# Shaping a helical minibinder against a DUF433 protein

A protein surface crowded with charges of both signs poses an awkward problem. A binder must displace the water around those charges and offer something in return, yet a side chain that attracts one neighbor may repel the next. The DUF433 domain-containing protein of the Rhizobium/Agrobacterium group presents such a surface, with a few nonpolar side chains set among carboxylates and arginines.

Target sequence: MSELHRITFDPHICSGRPTIRGLRVRVKDVLELLASGATHEEILEDYPLLEAPDIVAALEYAARQSDHTVLRVA

Starting binder, 93 residues: SLEDHKQILHLMKVVIKRFRNGKIEAGIKRLKFVAKKGIELFEEEGMDKLLSLAKKLLSMIEAGASVKDLTPFLREIEKEVSAEIKEMKEAMQ

Modelled complex:
């Protein structure tokens, strides 16, 4: 169900930024490609070592991060 | 790093392939992504010439430059990135 296990954090890879399965592909890279209008197929062409679930993982990670509450007063 | 420069070069080749296949709009959009990625990398690594070239590339894309205007500039950047990769390989090996 969840693909979040594909998100990795290694201080030796992209300065510890969130990456895909230890590859030098940041979640940010995948998200920026999607925001530019790239299809999933085009992204997999750009990064042949990526798999379709990796793109889902990047989106799941971003969804979690965007749902953070900064300040909420009840 | 060497792997980050190799990724930039690979992505540039993907853009060129899209232009050859008549996918001009898709190629330009990807090139914008490549330019932004290059700016981050070259700034972080202190590569002033490549940083200047990447910033100019992004500016040209945002101004609506055609593939015809972009192509000679892409060749220059590709040559410089390839030269950096070669230097890195020799220094590390």
């Amino acid at each position: 169900m969840s693909e979040l296990h594909r998100i990795t954090f290694d201080p030796h890879i992209c300065s510890g930024r969130p990456t895909i399965r230890g590859l030098r592909v940041r979640v940010k890279d995948v998200l920026e490609l999607l925001a530019s209008g790239a299809t999933h197929e085009e992204i997999l062409e750009d990064y042949p070592l990526l798999e379709a679930p990796d793109i889902v993982a990047a989106l799941e990670y971003a969804a979690r991060q965007s749902d953070h509450t900064v300040l909420r007063v009840a | 790093s060497l792997e980050d420069h190799k990724q930039i070069l690979h992505l540039m080749k993907v853009v060129i392939k899209r232009f050859r296949n008549g996918k001009i709009e898709a190629g330009i959009k990807r090139l914008k992504f490549v330019a932004k990625k290059g700016i981050e990398l070259f700034e972080e690594e202190g590569m002033d010439k490549l940083l200047s070239l990447a910033k100019k590339l992004l500016s040209m894309i945002e101004a609506g430059a055609s593939v015809k205007d972009l192509t000679p500039f892409l060749r220059e950047i590709e040559k410089e990135v390839s030269a950096e990769i070669k230097e890195m390989k020799e220094a590390m090996q």

All structures and outcomes here are computed predictions, unconfirmed by experiment.

The binder meets the target through its first two helices. Helix 1 runs from the target's loop residue R24 toward its E45, D46 and Y47. Helix 2 faces the target's D29, E32 and L33, with R26 and K28 on one side and E42 on the other. Each round makes one or more swaps in the template, meaning the best design so far, and is judged against it. Swaps always name binder residues.

## Round 1: R30→Q + K37→R + E40→D

All three positions lie on helix 2. R30 rests against target L33 and forms salt bridges with target E42 and D46. K37 pairs with target D29 but sits near the like charge of target R26, while E40 pairs with target R26 and K28.

The variant ranks worse, and its position on the target is too uncertain to assign contacts. Glutamine gives up a charge and aspartate shortens a side chain's reach, so either could disrupt ion pairing.

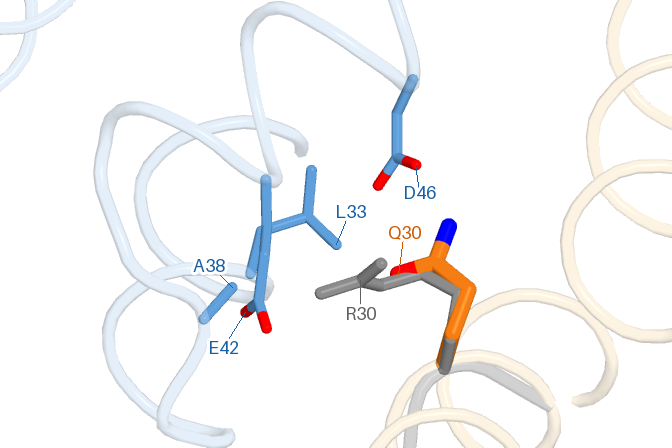
R30→Q is overlaid on the template's pose, with the old side chain gray, the new one orange, and target L33, A38, E42 and D46 blue. The close-ups each come from a single predicted structure, whose polar contacts are dashed; the description keeps to bonds found in a majority of the models.

## Round 2: Q7→I + H10→F + K37→E

On helix 1, Q7 and H10 hydrogen-bond to the target backbone at R24 and D46, respectively. K37 lies between target D29 and R26.

Predicted binding is weaker, with no dependable placement. Isoleucine and phenylalanine cannot supply those hydrogen bonds, and a glutamate that might suit target R26 could repel target D29. Any of these may contribute.

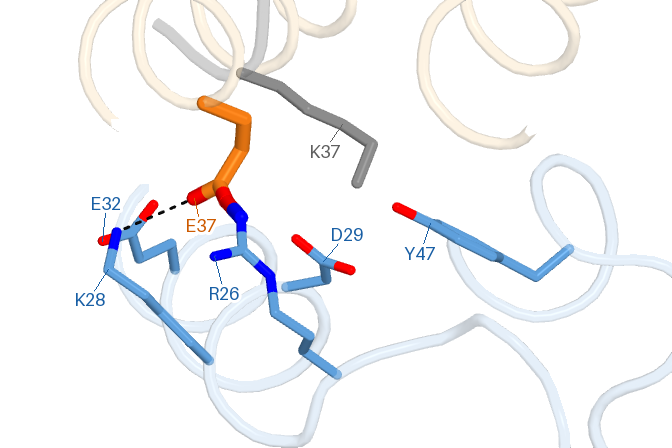
K37→E is shown with target R26, K28, D29, E32 and Y47.

## Round 3: S1→W + L11→Y + A26→Y

The binder's terminal S1 grazes target R24, and A26 on helix 2 grazes target E42. L11, on helix 1, nestles against target D46 and Y47.

This combination ranks worse and leaves the docking unresolved. Each swap introduces a large aromatic ring, so crowding is plausible, though it cannot be traced to one position.

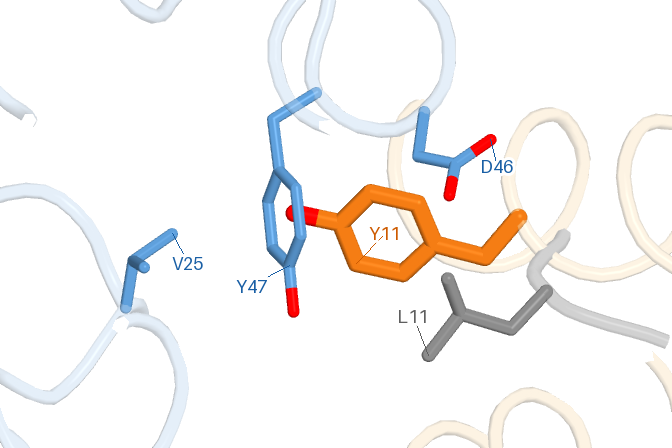
L11→Y appears beside target V25, D46 and Y47.

## Round 4: R30→Q

Here R30 changes alone. Its side chain lies along target L33 and presents a positive charge to target E42 and D46.

Predicted binding is reduced, and the binder again has no reliable position. Glutamine can hydrogen-bond, but it is shorter and neutral, which suggests that this acidic patch needs arginine's reach and charge. This swap alone could account for the outcome of round 1.

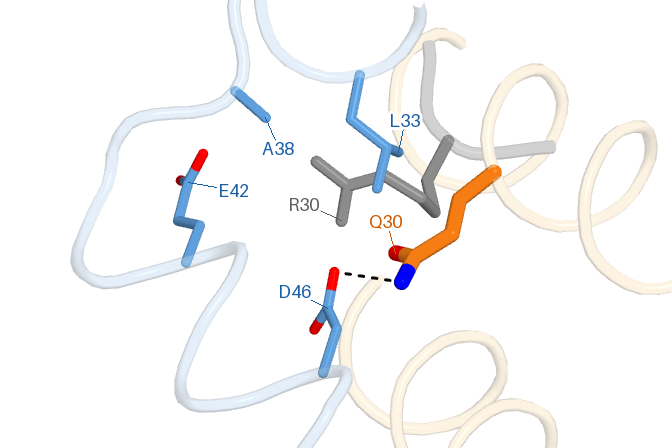
R30→Q is drawn with target L33, A38, E42 and D46.

## Round 5: R18→N + F33→D + K37→I

R18, on helix 1, forms salt bridges with target E45 and D46. F33, on helix 2, covers target D29, E32 and L33, and K37 pairs with that same D29.

The design ranks worse, without a trustworthy bound arrangement. It removes positive charges and puts a carboxylate in place of a ring beside acidic target residues. Repulsion and lost packing are both likely costs.

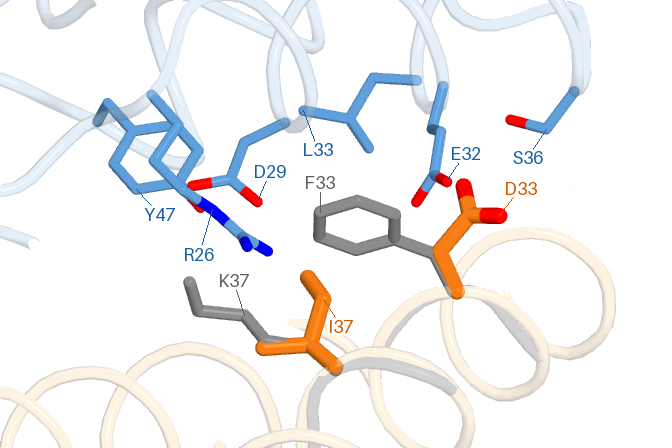
F33→D and K37→I are overlaid on the template's pose near target R26, D29, E32, L33 and Y47.

## Round 6: D4→K + K29→W + F33→Q

D4, early in helix 1, pairs with target R24. On helix 2, K29 only brushes target S36, whereas F33 lies against target D29, E32 and L33.

The result is weaker predicted binding and an uncertain complex. Lysine would turn attraction to target R24 into repulsion, and glutamine offers less nonpolar surface than phenylalanine. The tryptophan's share is unknown.

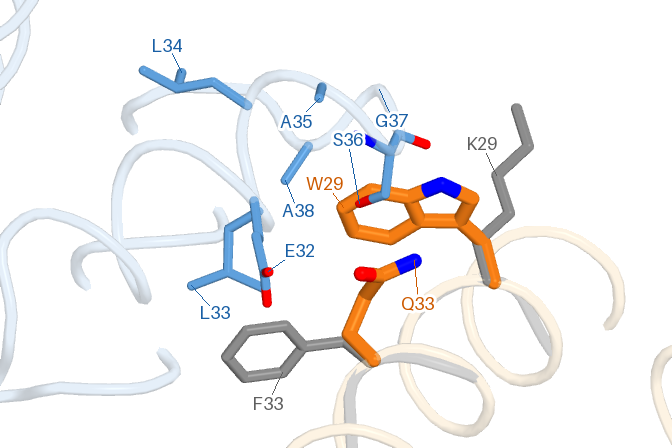
K29→W and F33→Q are overlaid on the template's pose beside the target stretch from E32 to A38.

## Round 7: I61→V

I61 belongs to helix 3 and makes no lasting contact with the target.

Predicted binding is essentially unchanged, so the template keeps its isoleucine. Valine also stays clear of the target, and the loss of one carbon here seems to matter little to the interface.

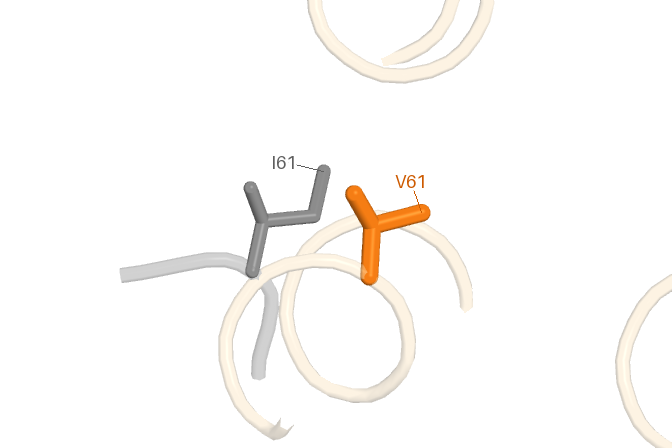
I61→V is shown with no target residue close enough to draw.

## Round 8: H10→K + R30→M + F33→I

H10 hydrogen-bonds to the backbone of target D46. R30 pairs with target E42 and D46, and its neighbor F33 joins it against target L33.

The variant ranks worse, and no new contacts can be trusted. Methionine is long but uncharged, so this outcome agrees with the reading of round 4. Losing the rings at positions 10 and 33 may add to the cost.

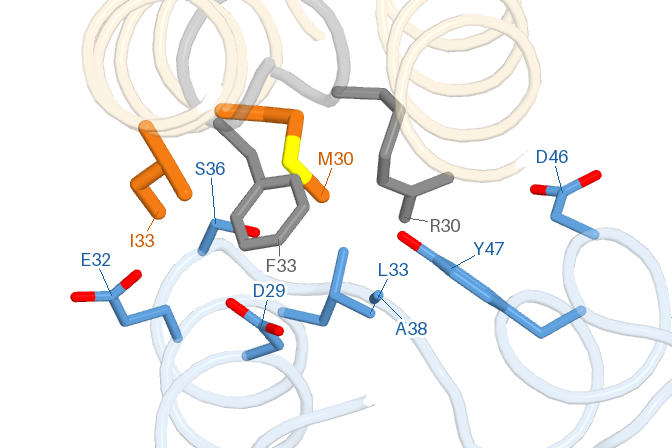
R30→M and F33→I appear with target D29, E32, L33, S36, A38, D46 and Y47.

## Round 9: E3→Q + H5→A + L41→H

E3, on helix 1, leans against target R24. Neither H5 on that helix nor L41 on helix 2 touches the target consistently.

The design ranks about level with the template, and the swaps are set aside. Q3 still leans on target R24, while A5 and H41 remain out of contact. Position 3 apparently does not need its negative charge.

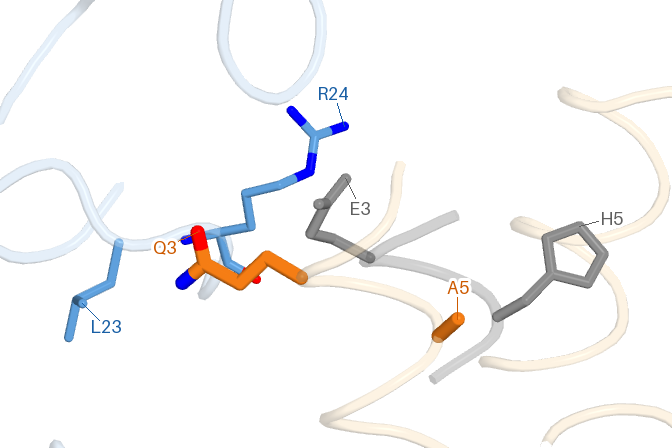
E3→Q and H5→A are shown near target L23 and R24.

## Round 10: L11→M + L41→R + E43→I

L11 sits against target D46 and Y47. L41 and E43, both on helix 2, have no persistent target partners.

Predicted binding is much stronger, and this variant becomes the template. M11 keeps leucine's partners, I43 stays away from the target, and R41 approaches the like charge of target R24. Elsewhere, binder S1 gains a hydrogen bond to target R24. Binder H10 shifts its hydrogen bond from the backbone of target D46 to that of E45 and now rests against D46.

Flexible, unbranched methionine may let helix 1 settle more comfortably than leucine or the bulky tyrosine of round 3. No swap is isolated, however, and the contacts do not explain so large a gain.

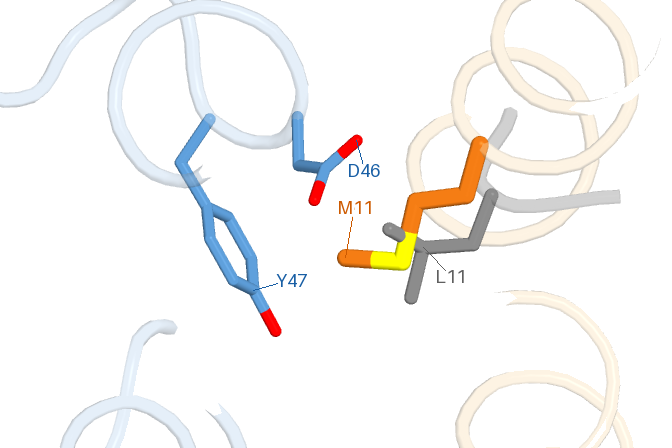
L11→M is drawn beside target D46 and Y47.

## Round 11: E3→R + Q7→L + V14→Q

These positions follow one face of helix 1. E3 touches target R24, Q7 hydrogen-bonds to that residue's backbone and lies against target Y47, and V14 meets target E45.

The variant ranks far worse, with its docking in doubt. Arginine at position 3 could repel target R24, and leucine at 7 cannot form glutamine's hydrogen bond. The effect of Q14 cannot be separated from theirs.

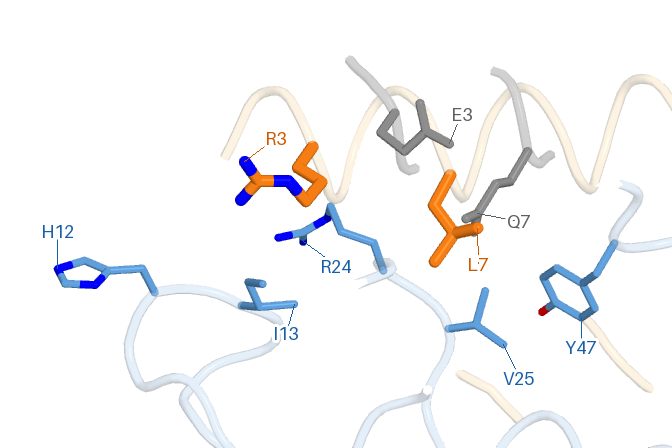
Q7→L and E3→R are overlaid on the template's pose near target H12, I13, R24, V25 and Y47.

## Round 12: K37→L

K37 still forms its salt bridge with target D29 at the price of lying close to target R26.

Predicted binding is improved, and the swap is carried forward. L37 makes only light contact with target R26, D29 and Y47. Binder Q7 moves its hydrogen bond from the backbone of target R24 to that of D46, F33 loses contact with target E32, and R41 now lies near target R26 as well.

A neutral side chain probably helps because repulsion and the cost of stripping water from lysine outweigh its salt bridge. Isoleucine, also neutral, was tried here in round 5, but alongside swaps that could have masked any benefit.

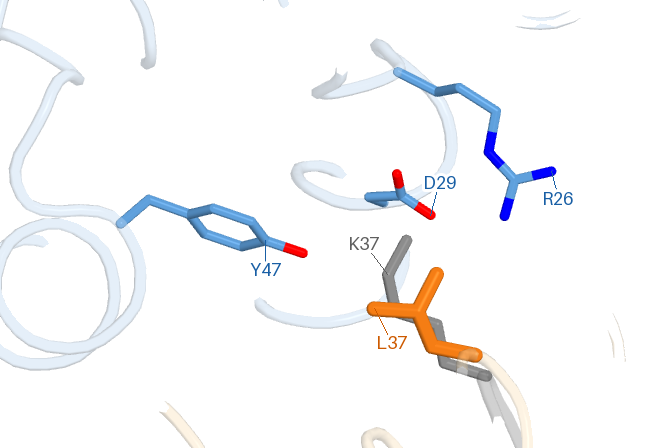
K37→L is shown among target R26, D29 and Y47.

## Round 13: E3→Q + V14→M + R75→K

On helix 1, E3 rests on target R24 and V14 on target E45. R75, on helix 4, has no regular contact with the target.

This design ranks better and replaces the template. Q3 and M14 keep the same partners, and K75 stays out of the interface. Binder K17 loses a salt bridge with target E45, and R18 loses its packing and backbone hydrogen bond at target E42.

Since E3→Q was part of a neutral combination in round 9, a better fit of the longer methionine along target E45 is a reasonable guess. The contacts themselves do not account for the gain.

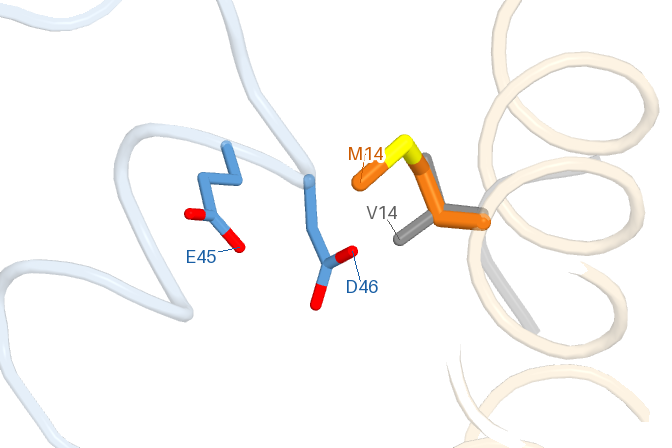
V14→M appears next to target E45 and D46.

## Round 14: Q3→L + Q7→M + F33→Q

Q3 touches target R24. Q7 hydrogen-bonds to the backbone of target D46 and lies against Y47, while F33 covers target D29 and L33.

Predicted binding is sharply reduced, and no clear placement emerges. The swaps put nonpolar side chains in polar positions and a polar one in a nonpolar position. Losing Q7's hydrogen bond and F33's ring may both matter.

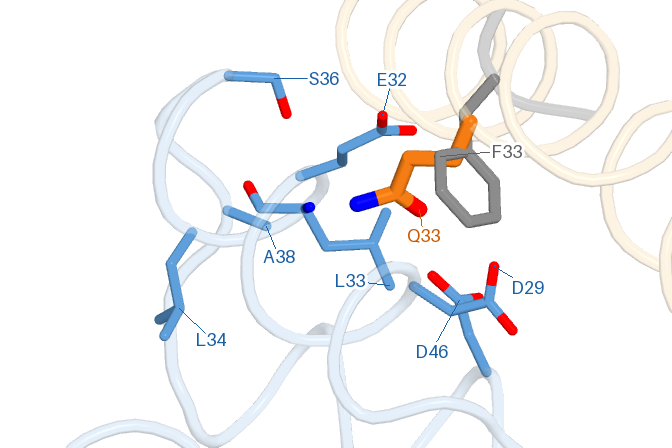
F33→Q is overlaid on the template's pose near target D29, E32, L33, S36 and D46.

## Round 15: L37→M + E40→K + R41→T

Along helix 2, L37 skims target R26, D29 and Y47. E40 now pairs with target R17 and R26, and R41 lies near target R24 and R26.

The design ranks much worse, and its contacts cannot be read reliably. Placing lysine opposite target arginines is the likeliest cause, although the other swaps are not tested separately.

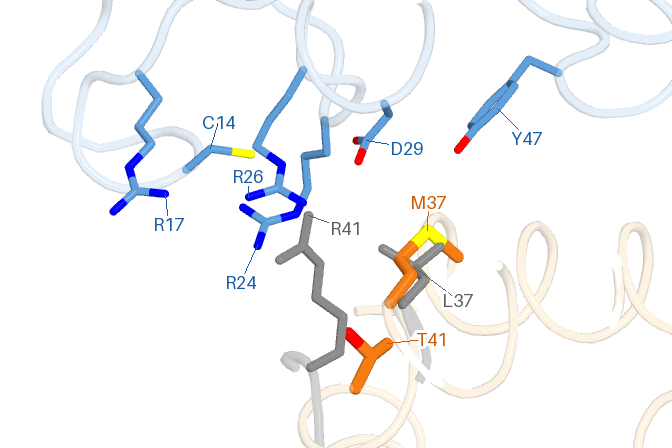
R41→T and L37→M are shown with target C14, R17, R24, R26, D29 and Y47.

## Round 16: S1→R + R18→F + F33→I

S1 makes glancing contact with target R24. R18 pairs with target E45 and D46, and F33 lies over target D29 and L33.

Predicted binding is far weaker, with no settled arrangement. Phenylalanine cannot replace R18's salt bridges, isoleucine lacks F33's broad face, and the added arginine may repel target R24.

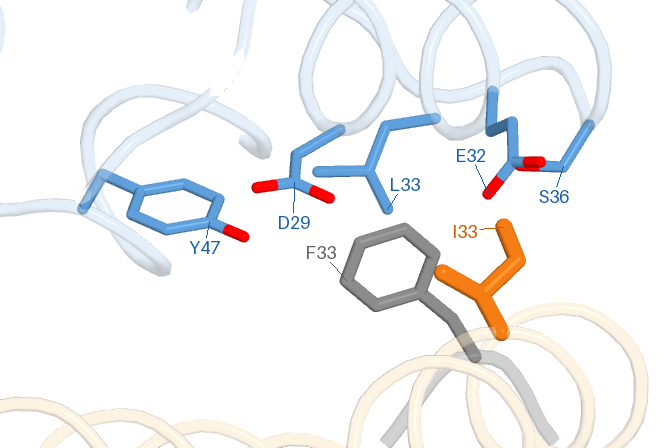
F33→I is drawn with target D29, E32, L33, S36 and Y47.

## What this target asks of a binder

The best design is the template from round 13, carrying E3→Q + L11→M + V14→M + K37→L + L41→R + E43→I + R75→K. It ranks far better than the starting binder, and its interface is predicted with confidence.

Final binder: SLQDHKQILHMMKMVIKRFRNGKIEAGIKRLKFVAKLGIERFIEEGMDKLLSLAKKLLSMIEAGASVKDLTPFLKEIEKEVSAEIKEMKEAMQ

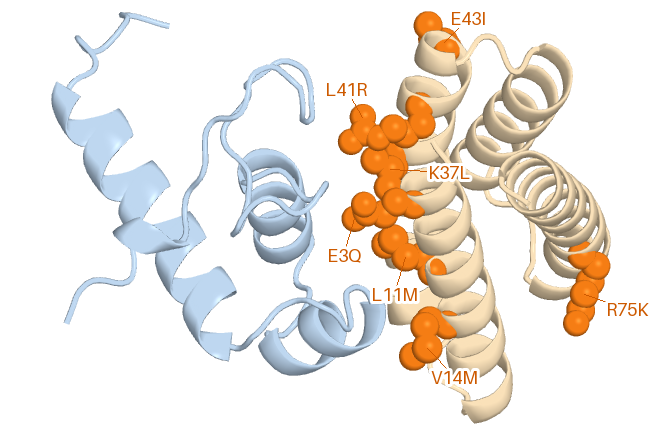
The final complex shows the target in pale blue and the binder in pale orange, with side chains that differ from the start as orange spheres.

The predictions favor long, positive side chains facing the target's acidic cluster of E42, E45 and D46. Binder R30 has the most direct support, and R18 plays a similar role. The target's arginines call for the opposite charge, with binder D4 facing R24 and E40 facing R17 and R26. At position 37, between opposing target charges, neutral leucine is favored over lysine.

Along helix 1, the preferred design uses Q7 and H10 to hydrogen-bond to the target backbone, while M11 and M14 lie along target E45, D46 and Y47. On helix 2, F33 covers target D29 and L33. Every variant lacking Q7 or F33 ranks worse, although each carries other swaps too.

On the same combined evidence, the predictions discourage nonpolar replacements at binder positions 7 and 18, smaller or polar ones at 33, and positive charges at 3, 4 and 40. Binder R41 persists near target arginines, but its own value is untested, so it gives no reason to place like charges together.